# Tuning a minibinder against a DNA repair methyltransferase

The target is methylated-DNA--[protein]-cysteine S-methyltransferase from an Omnitrophica bacterium.

Target sequence: MKKGIKSKISRGKVIKQRKISLNIDKNIDIIMQKLNKLTLFEKKVLLAACKIKPGRLRTYKWIAQRIGHPRAQRAAGQALKKNPLPLLIPCHRVVASRGKTGGFSLGVDLKKKLICLEKDFFRDSK

Starting binder: PTEEELKEAIKETLELFKNLSPEELGELMSIVAEEVLGASPEDSKEYGEYYKKYGKKHIKKFEKALQ

Modelled complex:
């Protein structure tokens, strides 16, 4: 009975099951180090942001609701500020609920550039 | 976070991807989504396929936005 326990869910096993070049093992290690400093709540916030497709925007309220903490909008915003991997984890796709068309007068100028770049990319695809 | 701090974080992130092939970038993104962030296998595959197809183009556009 003790031998039947499946407790070896690990990064190494998943990595071995995928065709991975040696180059990305180092990248994975760096990413793991950056993300493992975050709390479980912060990781949940970042995961929810990862589900926002390019060219789409969601609010901090949407994030808080999706992770099961519907009143934690401010805490979700603080977690997104701790994102160590912008672009990889698309925190720029999360905006305040007041967003007007384009949102170009709000937020950080670079955030607006990233949002616009992604919207242009989708338009070109159509 | 200041705009300068965001620029530095983005540059560090871009260095992680700079030399990866489209296939390697897709694999990296799929693994990170599943192993680190806890995405389902299906979501992770979709995420990886997106970056395999479009990731290098996005990286180039993002690099120009930082200039």
């Amino acid at each position: 009975m003790k031998k039947g326990i499946k407790s070896k869910i690990s990064r190494g096993k998943v990595i071995k099951q995928r065709k991975i070049s040696l180059n990305i093992d180092k990248n994975i290690d760096i990413i793991m180090q950056k993300l493992n400093k975050l709390t479980l709540f912060e990781k949940k916030v970042l995961l929810a942001a990862c589900k926002i497709k390019p060219g789409r925007l969601r609010t901090y309220k949407w994030i808080a609701q999706r992770i099961g903490h519907p009143r934690a909008q401010r805490a979700a915003g603080q977690a997104l500020k701790k994102n160590p991997l912008p672009l990889l984890i698309p925190c720029h796709r999360v905006v305040a609920s007041r967003g007007k068309t384009g949102g170009f007068s709000l937020g950080v100028d670079l955030k607006k550039k990233l949002i616009c770049l992604e919207k242009d990319f989708f338009r070109d695809s159509k | 976070p200041t705009e300068e701090e965001l620029k530095e974080a983005i540059k560090e992130t871009l260095e992680l991807f700079k030399n990866l092939s489209p296939e390697e970038l897709g694999e990296l993104m799929s693994i990170v989504a599943e192993e680190v962030l806890g995405a389902s296998p299906e979501d992770s595959k979709e995420y990886g396929e997106y970056y395999k197809k479009y990731g290098k183009k996005h990286i180039k556009k993002f690099e120009k936005a930082l200039q």

Every structure and every change in binding described here is a computer prediction, with nothing measured at the bench.

## Mutant 1

Together, Leu14Gly, Leu20Gln and Leu37Phe are predicted to impair binding, so the starting design remains the incumbent. The three leucines cover greasy target surface: Leu14 meets Leu87, Leu20 meets Ile24, and Leu37 meets Leu47, Cys50 and Ile89. The mutant cannot be placed reliably on the target, leaving no contacts to show which change is responsible.

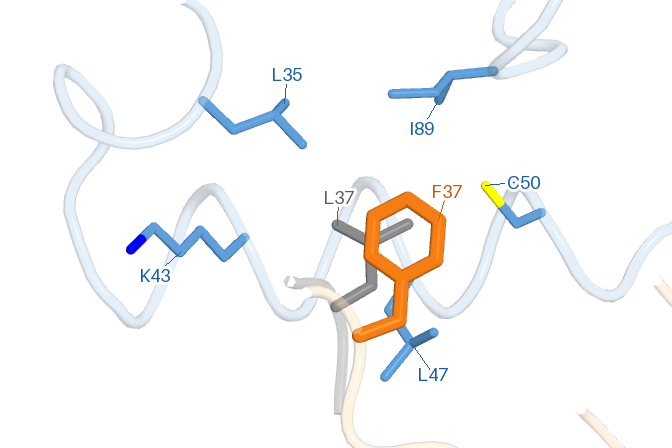
Leu37Phe near target Leu47, Cys50 and Ile89, with the old side chain gray, the new one orange and target residues blue. Only one of the repeated predictions is pictured each time, with dashes for its possible hydrogen bonds; some don't hold up in repeat predictions, and the text doesn't count them.

## Mutant 2

Leu37Thr leaves predicted affinity about level and is set aside. The shorter side chain in helix 2 keeps target Cys50 but loses Leu47 and Ile89. New contacts elsewhere, including a hydrogen bond from binder Thr13 to the target's Pro86 backbone, may compensate.

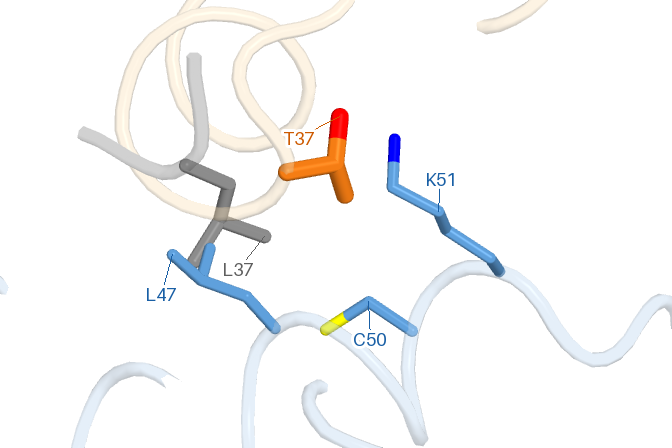
Leu37Thr beside target Leu47, Cys50 and Lys51, with the old binder laid onto the new pose.

## Mutant 3

With Glu3Asp and Ala9Arg, predicted affinity rises, and this mutant becomes the incumbent. Both sit in helix 1. Glu3 only grazes target Leu110, whereas Asp3 meets Val108 and hydrogen-bonds to the backbone of Asp109, despite their like charges. Arg9 keeps alanine's contact with target Pro86 and reaches the backbone of Lys81 and Asn83, where carbonyls are natural partners for arginine. Either change could supply the gain.

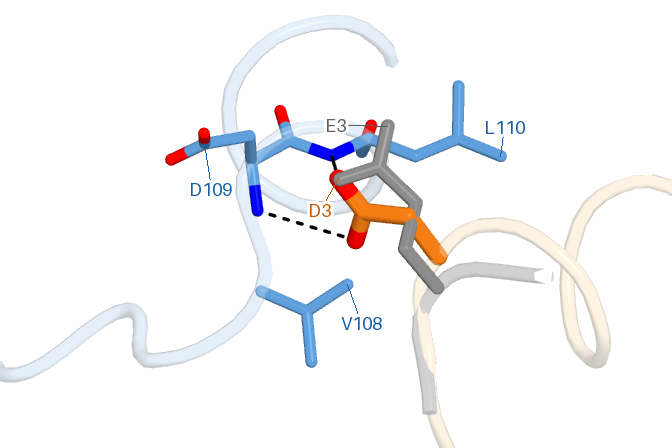
Glu3Asp beside target Val108, Asp109 and Leu110.

## Mutant 4

Thr13Pro with Lys57Phe scores about even with the incumbent, which stays. Proline cannot donate threonine's hydrogen bond to the target's Pro86 backbone, and it trades Leu85 for Leu87. Phe57 meets target Phe121, as lysine does. The binder shifts, and helix 1 gains contact with target Leu106 while losing Val108 and Asp109, perhaps an even exchange.

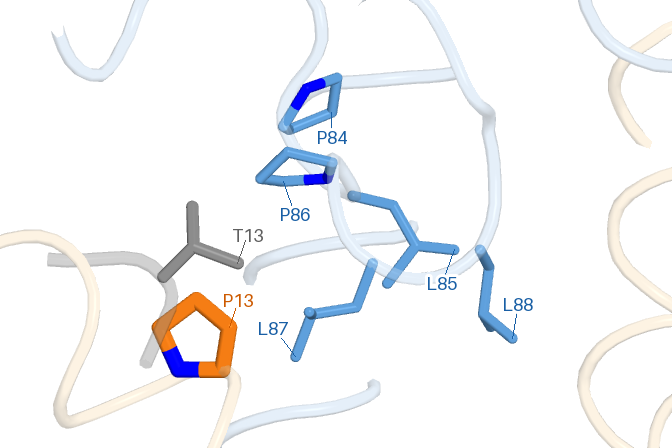
Thr13Pro against the target loop from Pro84 to Leu88.

## Mutant 5

Ile10Val, Leu28Met, Lys57Arg and Leu66Pro make little difference to predicted binding and are dropped. The smaller Val10 loses target Leu110, while the longer Met28 adds Ile24 to its contacts with Asn27, Ile28 and Ile31. Arg57 stays on target Phe121, and the backbone of Pro66 hydrogen-bonds to target Lys113. Gains and losses may cancel.

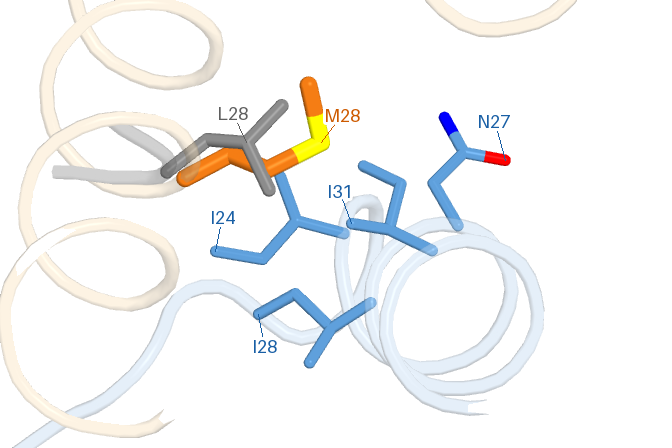
Leu28Met among target Ile24, Asn27, Ile28 and Ile31.

## Mutant 6

His58Met is predicted to improve binding and is carried forward. In helix 3, histidine lies against target Pro54 and Phe121. Methionine gives up Pro54 but spans Leu117, Glu118 and Phe121. A flexible, nonpolar chain probably fits this largely greasy face of a target helix better than a polar ring.

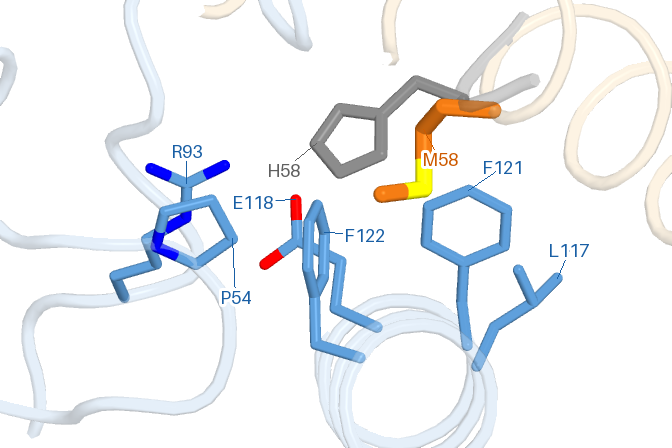
His58Met with target Pro54, Leu117, Glu118 and Phe121.

## Mutant 7

The mutant carrying Phe17Tyr, Leu28Arg, Leu37Gly and Tyr51Leu is far inferior by the score and is discarded. No dependable complex emerges, so explanations rest on the old contacts. Tyr17 brings a hydroxyl toward target Leu88, and Arg28 brings a charge toward Ile24, Ile28 and Ile31. Gly37 has no side chain for target Leu47 and Ile89, and Leu51 lacks the hydroxyl that bonds to the backbone of Leu87 and Leu88. Any of these could contribute.

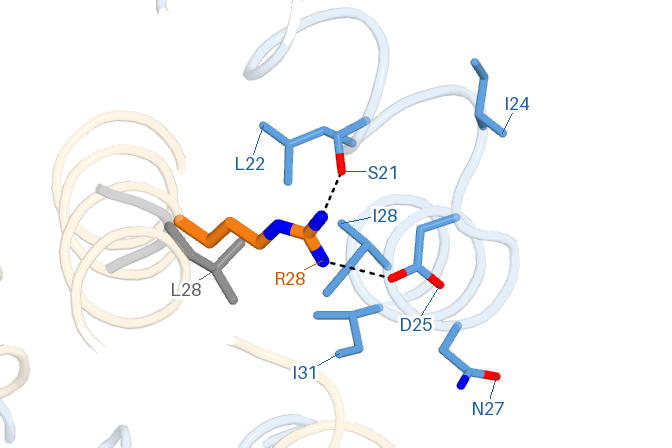
Leu28Arg near target Ile24, Asn27, Ile28 and Ile31.

## Mutant 8

Val36Ala, Tyr50Phe, Lys60Glu and Phe62Tyr raise predicted affinity, and all four join the incumbent. Ala36 still meets target Met32 and Leu35, Phe50 still meets Pro54 and Phe122, and binder position 60 has no lasting contact either way. Tyr62 keeps its ring against target Leu87, Leu114, Leu117 and Glu118 while adding a hydrogen bond to Glu118. That bond is a plausible source of the gain, though the change is not tested alone.

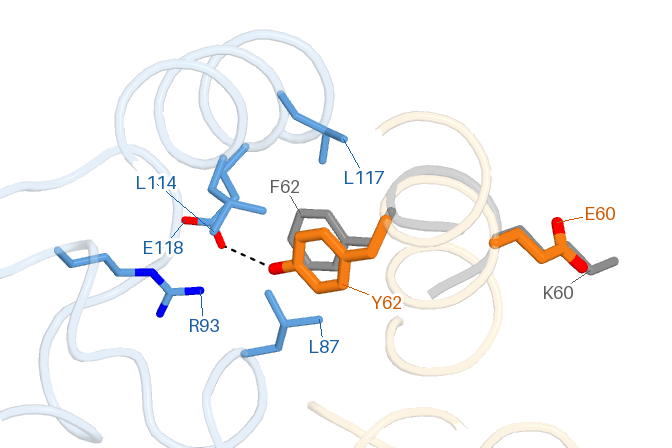
Phe62Tyr and Lys60Glu, with target Leu87, Leu114, Leu117 and Glu118.

## Mutant 9

Val32Ala is neutral by the score, and the incumbent keeps valine. Alanine still reaches target Ile31, although binder Ala36 loses touch with target Met32. A small side chain seems sufficient here.

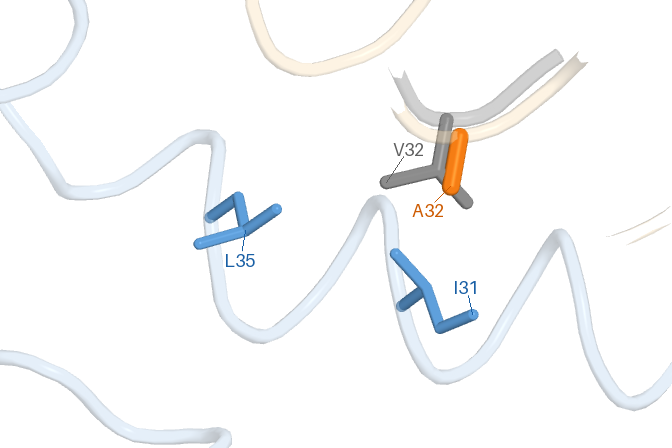
Val32Ala beside target Ile31 and Leu35.

## Mutant 10

Under Leu6Ser and Leu37Val, predicted affinity falls sharply, and the pair is rejected. Ser6 leaves target Pro86 and Leu110 for Leu106 and a hydrogen bond to the Gly107 backbone. Val37 keeps target Leu47 but loses Leu35 and Ile89. Since the similarly sized threonine is tolerated at 37, the loss of nonpolar bulk at 6 is the likelier cause, though the two may act together.

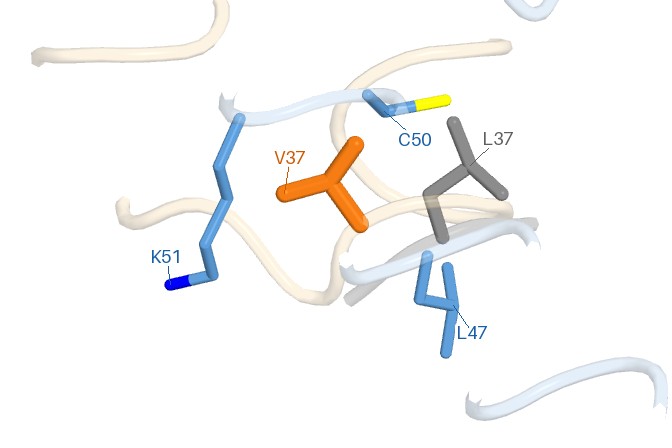
Leu37Val near target Leu47, Cys50 and Lys51, with the old binder laid onto the new pose.

## Mutant 11

Leu20Ile, Ile31Phe and Asp43Ser leave predicted binding essentially unchanged and are not kept. Ile20 holds on to target Ile24, and the larger Phe31 touches Met32 as well as Ile28. Ser43 gives up the salt bridge to target Lys51, which is either worth little or offset by the other changes.

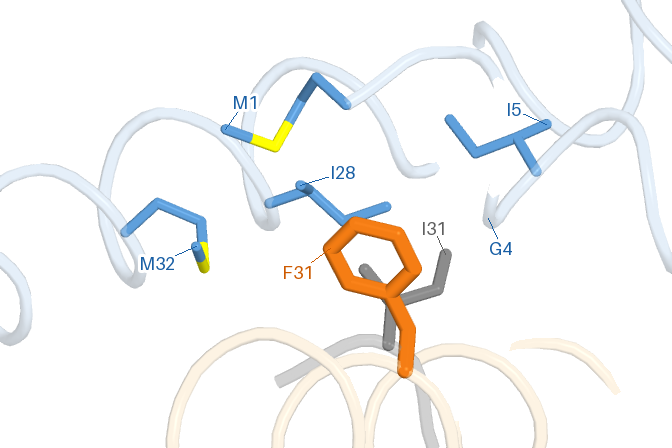
Ile31Phe beside target Ile28 and Met32.

## Mutant 12

Leu6Tyr with Phe17Leu is superior by the score and takes over as incumbent. Tyr6 retains target Pro86 and Leu110 and extends to Cys91, while Leu17 meets target Leu88 as phenylalanine does. A benefit from the broad ring would fit the poor showing of the Ser6 mutant, but Leu17 may share the credit.

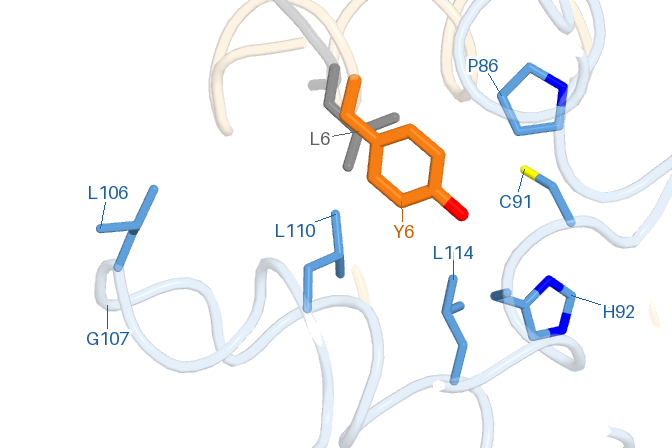
Leu6Tyr among target Pro86, Cys91, Leu106 and Leu110.

## Mutant 13

Arg9Met barely moves predicted affinity, so arginine stays. Methionine forfeits the hydrogen bonds to the backbone of target Lys81 and Asn83, and instead lies along Pro84 and Pro86. Nonpolar contact with this loop can apparently substitute for those bonds.

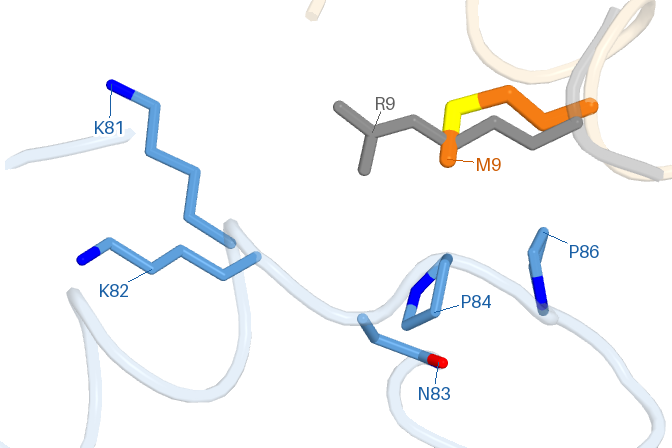
Arg9Met along the target's Lys81, Asn83, Pro84 and Pro86.

## Mutant 14

Pro1Val and Leu16Phe roughly tie with the incumbent by the score and are left behind. The binder's first residue moves from target Lys81 to Leu106. Phe16 gives up target Ile30 and a backbone hydrogen bond to Asn27, but its side chain meets Asn27, Ile31 and Leu85. Binder Tyr6 and Arg9 both lose target Pro86, while Thr13 settles against it.

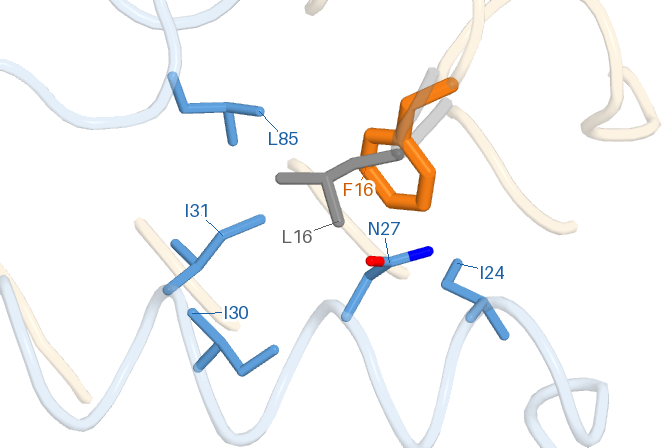
Leu16Phe among target Asn27, Ile30, Ile31 and Leu85.

## Mutant 15

Glu24Gln with Asp43Asn has no clear effect on predicted binding, and the incumbent stands. Each turns an acid into a neutral amide. Gln24 sits more closely against target Ile24, while Asn43 only brushes Lys51. Once again, the salt bridge appears dispensable.

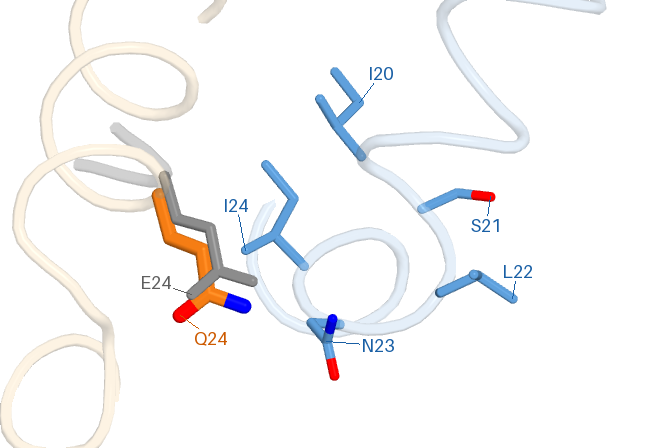
Glu24Gln beside the target stretch from Ile20 to Ile24.

## Mutant 16

After Glu27Asp, Phe50Ala, Lys61Arg and Tyr62Met, predicted affinity holds steady, and none is adopted. Asp27 nearly loses target Ile24, Ala50 leaves Pro54 and Phe122, and Arg61 keeps Phe121 but not Leu117. Met62 retains only target Leu87 and Leu114, with no hydrogen bond to Glu118. New contacts from binder Glu24 and Tyr51 may help, but they do not fully explain why these losses cost so little.

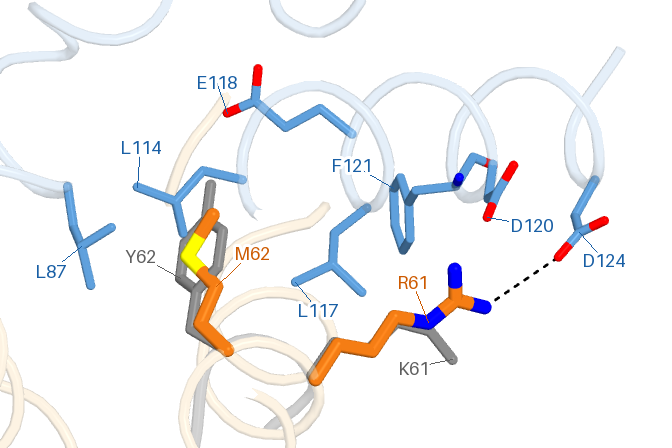
Tyr62Met and Lys61Arg, with target Leu87, Leu114, Leu117, Glu118 and Phe121.

## Mutant 17

Glu12Gln, Ala33Pro and Tyr51Trp are predicted to improve binding, making a new incumbent. Gln12 loses the salt bridge to target Lys34, and position 33 stays clear of the target. Trp51 drops tyrosine's hydrogen bond to the target's Leu88 backbone and only skims Leu87 and Leu88. Binder Tyr47 now bonds to that backbone, and binder Leu37 gains target Leu46. The changed residues' own contacts do not explain the gain, which may be indirect.

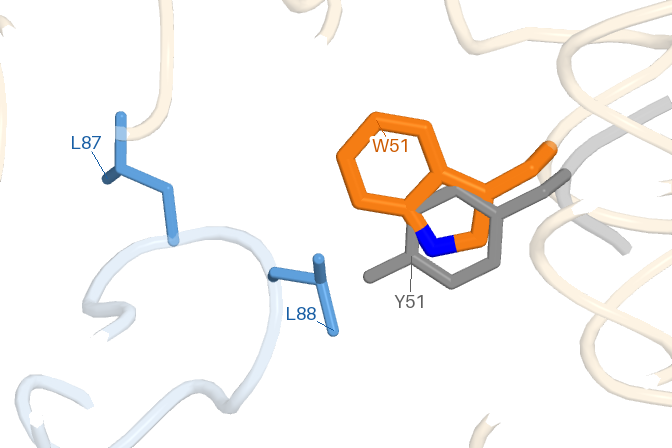
Tyr51Trp near target Leu87 and Leu88.

## Mutant 18

Leu16Phe, this time alone, lowers predicted affinity and is rejected. Again target Ile30 and the hydrogen bond to Asn27 are lost, but now the ring meets only Asn27, without Ile31 or Leu85. Binder Tyr6 and Thr13 also lose their hold on target Pro86. Phenylalanine may break even only when it finds replacement nonpolar contacts, as in mutant 14.

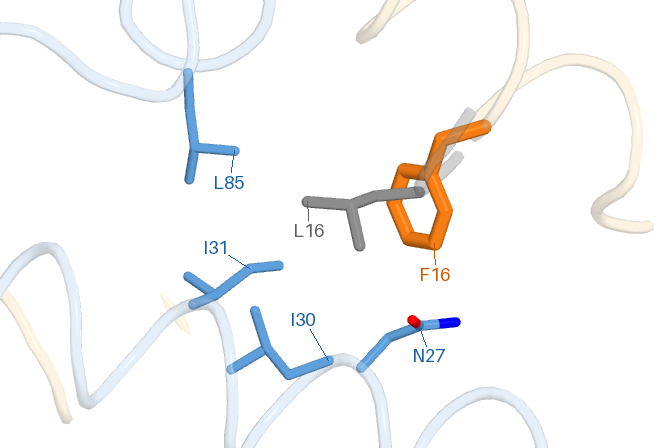
Leu16Phe near target Asn27, Ile30, Ile31 and Leu85.

## Mutant 19

Glu27Ile comes out about equal by the score, and the incumbent keeps glutamate. Isoleucine preserves the contact with target Ile24 and adds Ile20, but more nonpolar contact at this edge of the interface brings no evident benefit.

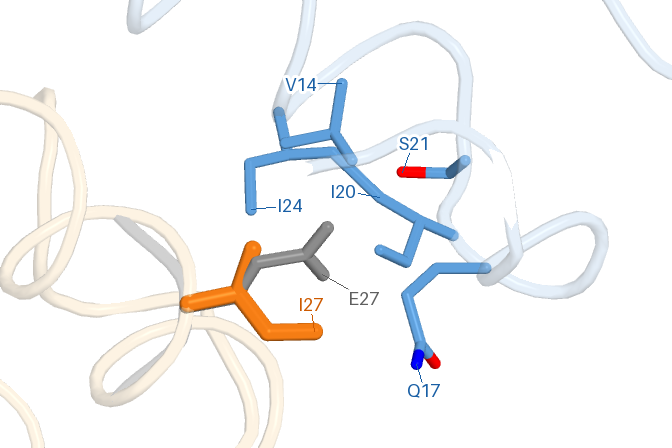
Glu27Ile beside target Ile20 and Ile24.

## The final design

The best design is mutant 17, which also carries the changes from mutants 3, 6, 8 and 12. It is far superior to the starting binder by the score, and its interface is modelled with confidence.

Final binder: PTDEEYKERIKQTLELLKNLSPEELGELMSIVPEEALGASPEDSKEYGEFWKKYGKKMIEKYEKALQ

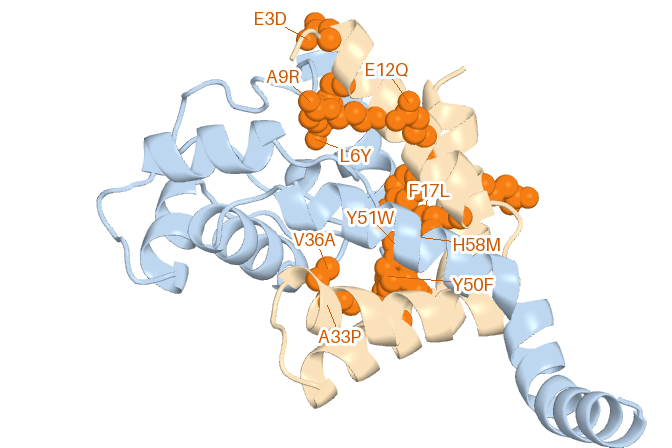
The final complex, with the target pale blue, the binder pale orange and side chains that differ from the start as orange spheres.

## What this target wants

The predictions favor nonpolar cover for the target loop from Pro84 to Ile89, supplied by binder Tyr6, Ile10, Leu14, Met29 and Leu37. Position 6 seems to want a large side chain, while arginine and methionine serve equally at 9. Binder Arg9, Thr13 and Tyr47 add hydrogen bonds to the target's backbone.

Two helical patches flank this loop. Against target Leu114, Leu117 and Phe121, the predictions favor methionine over histidine at binder position 58, the only gain traced to a single change. Tyrosine suits 62, though its hydrogen bond appears optional. Against target Ile24 to Leu35, they favor leucine at 16 and a nonpolar chain at 28, with alanine sufficient at 32 and 36.

The salt bridges to target Lys34 and Lys51 seem to matter little. The predictions argue against phenylalanine at 16, and against stripping several nonpolar contacts at once with glycine, polar or charged residues, particularly in combinations involving binder positions 6, 14, 28 and 37.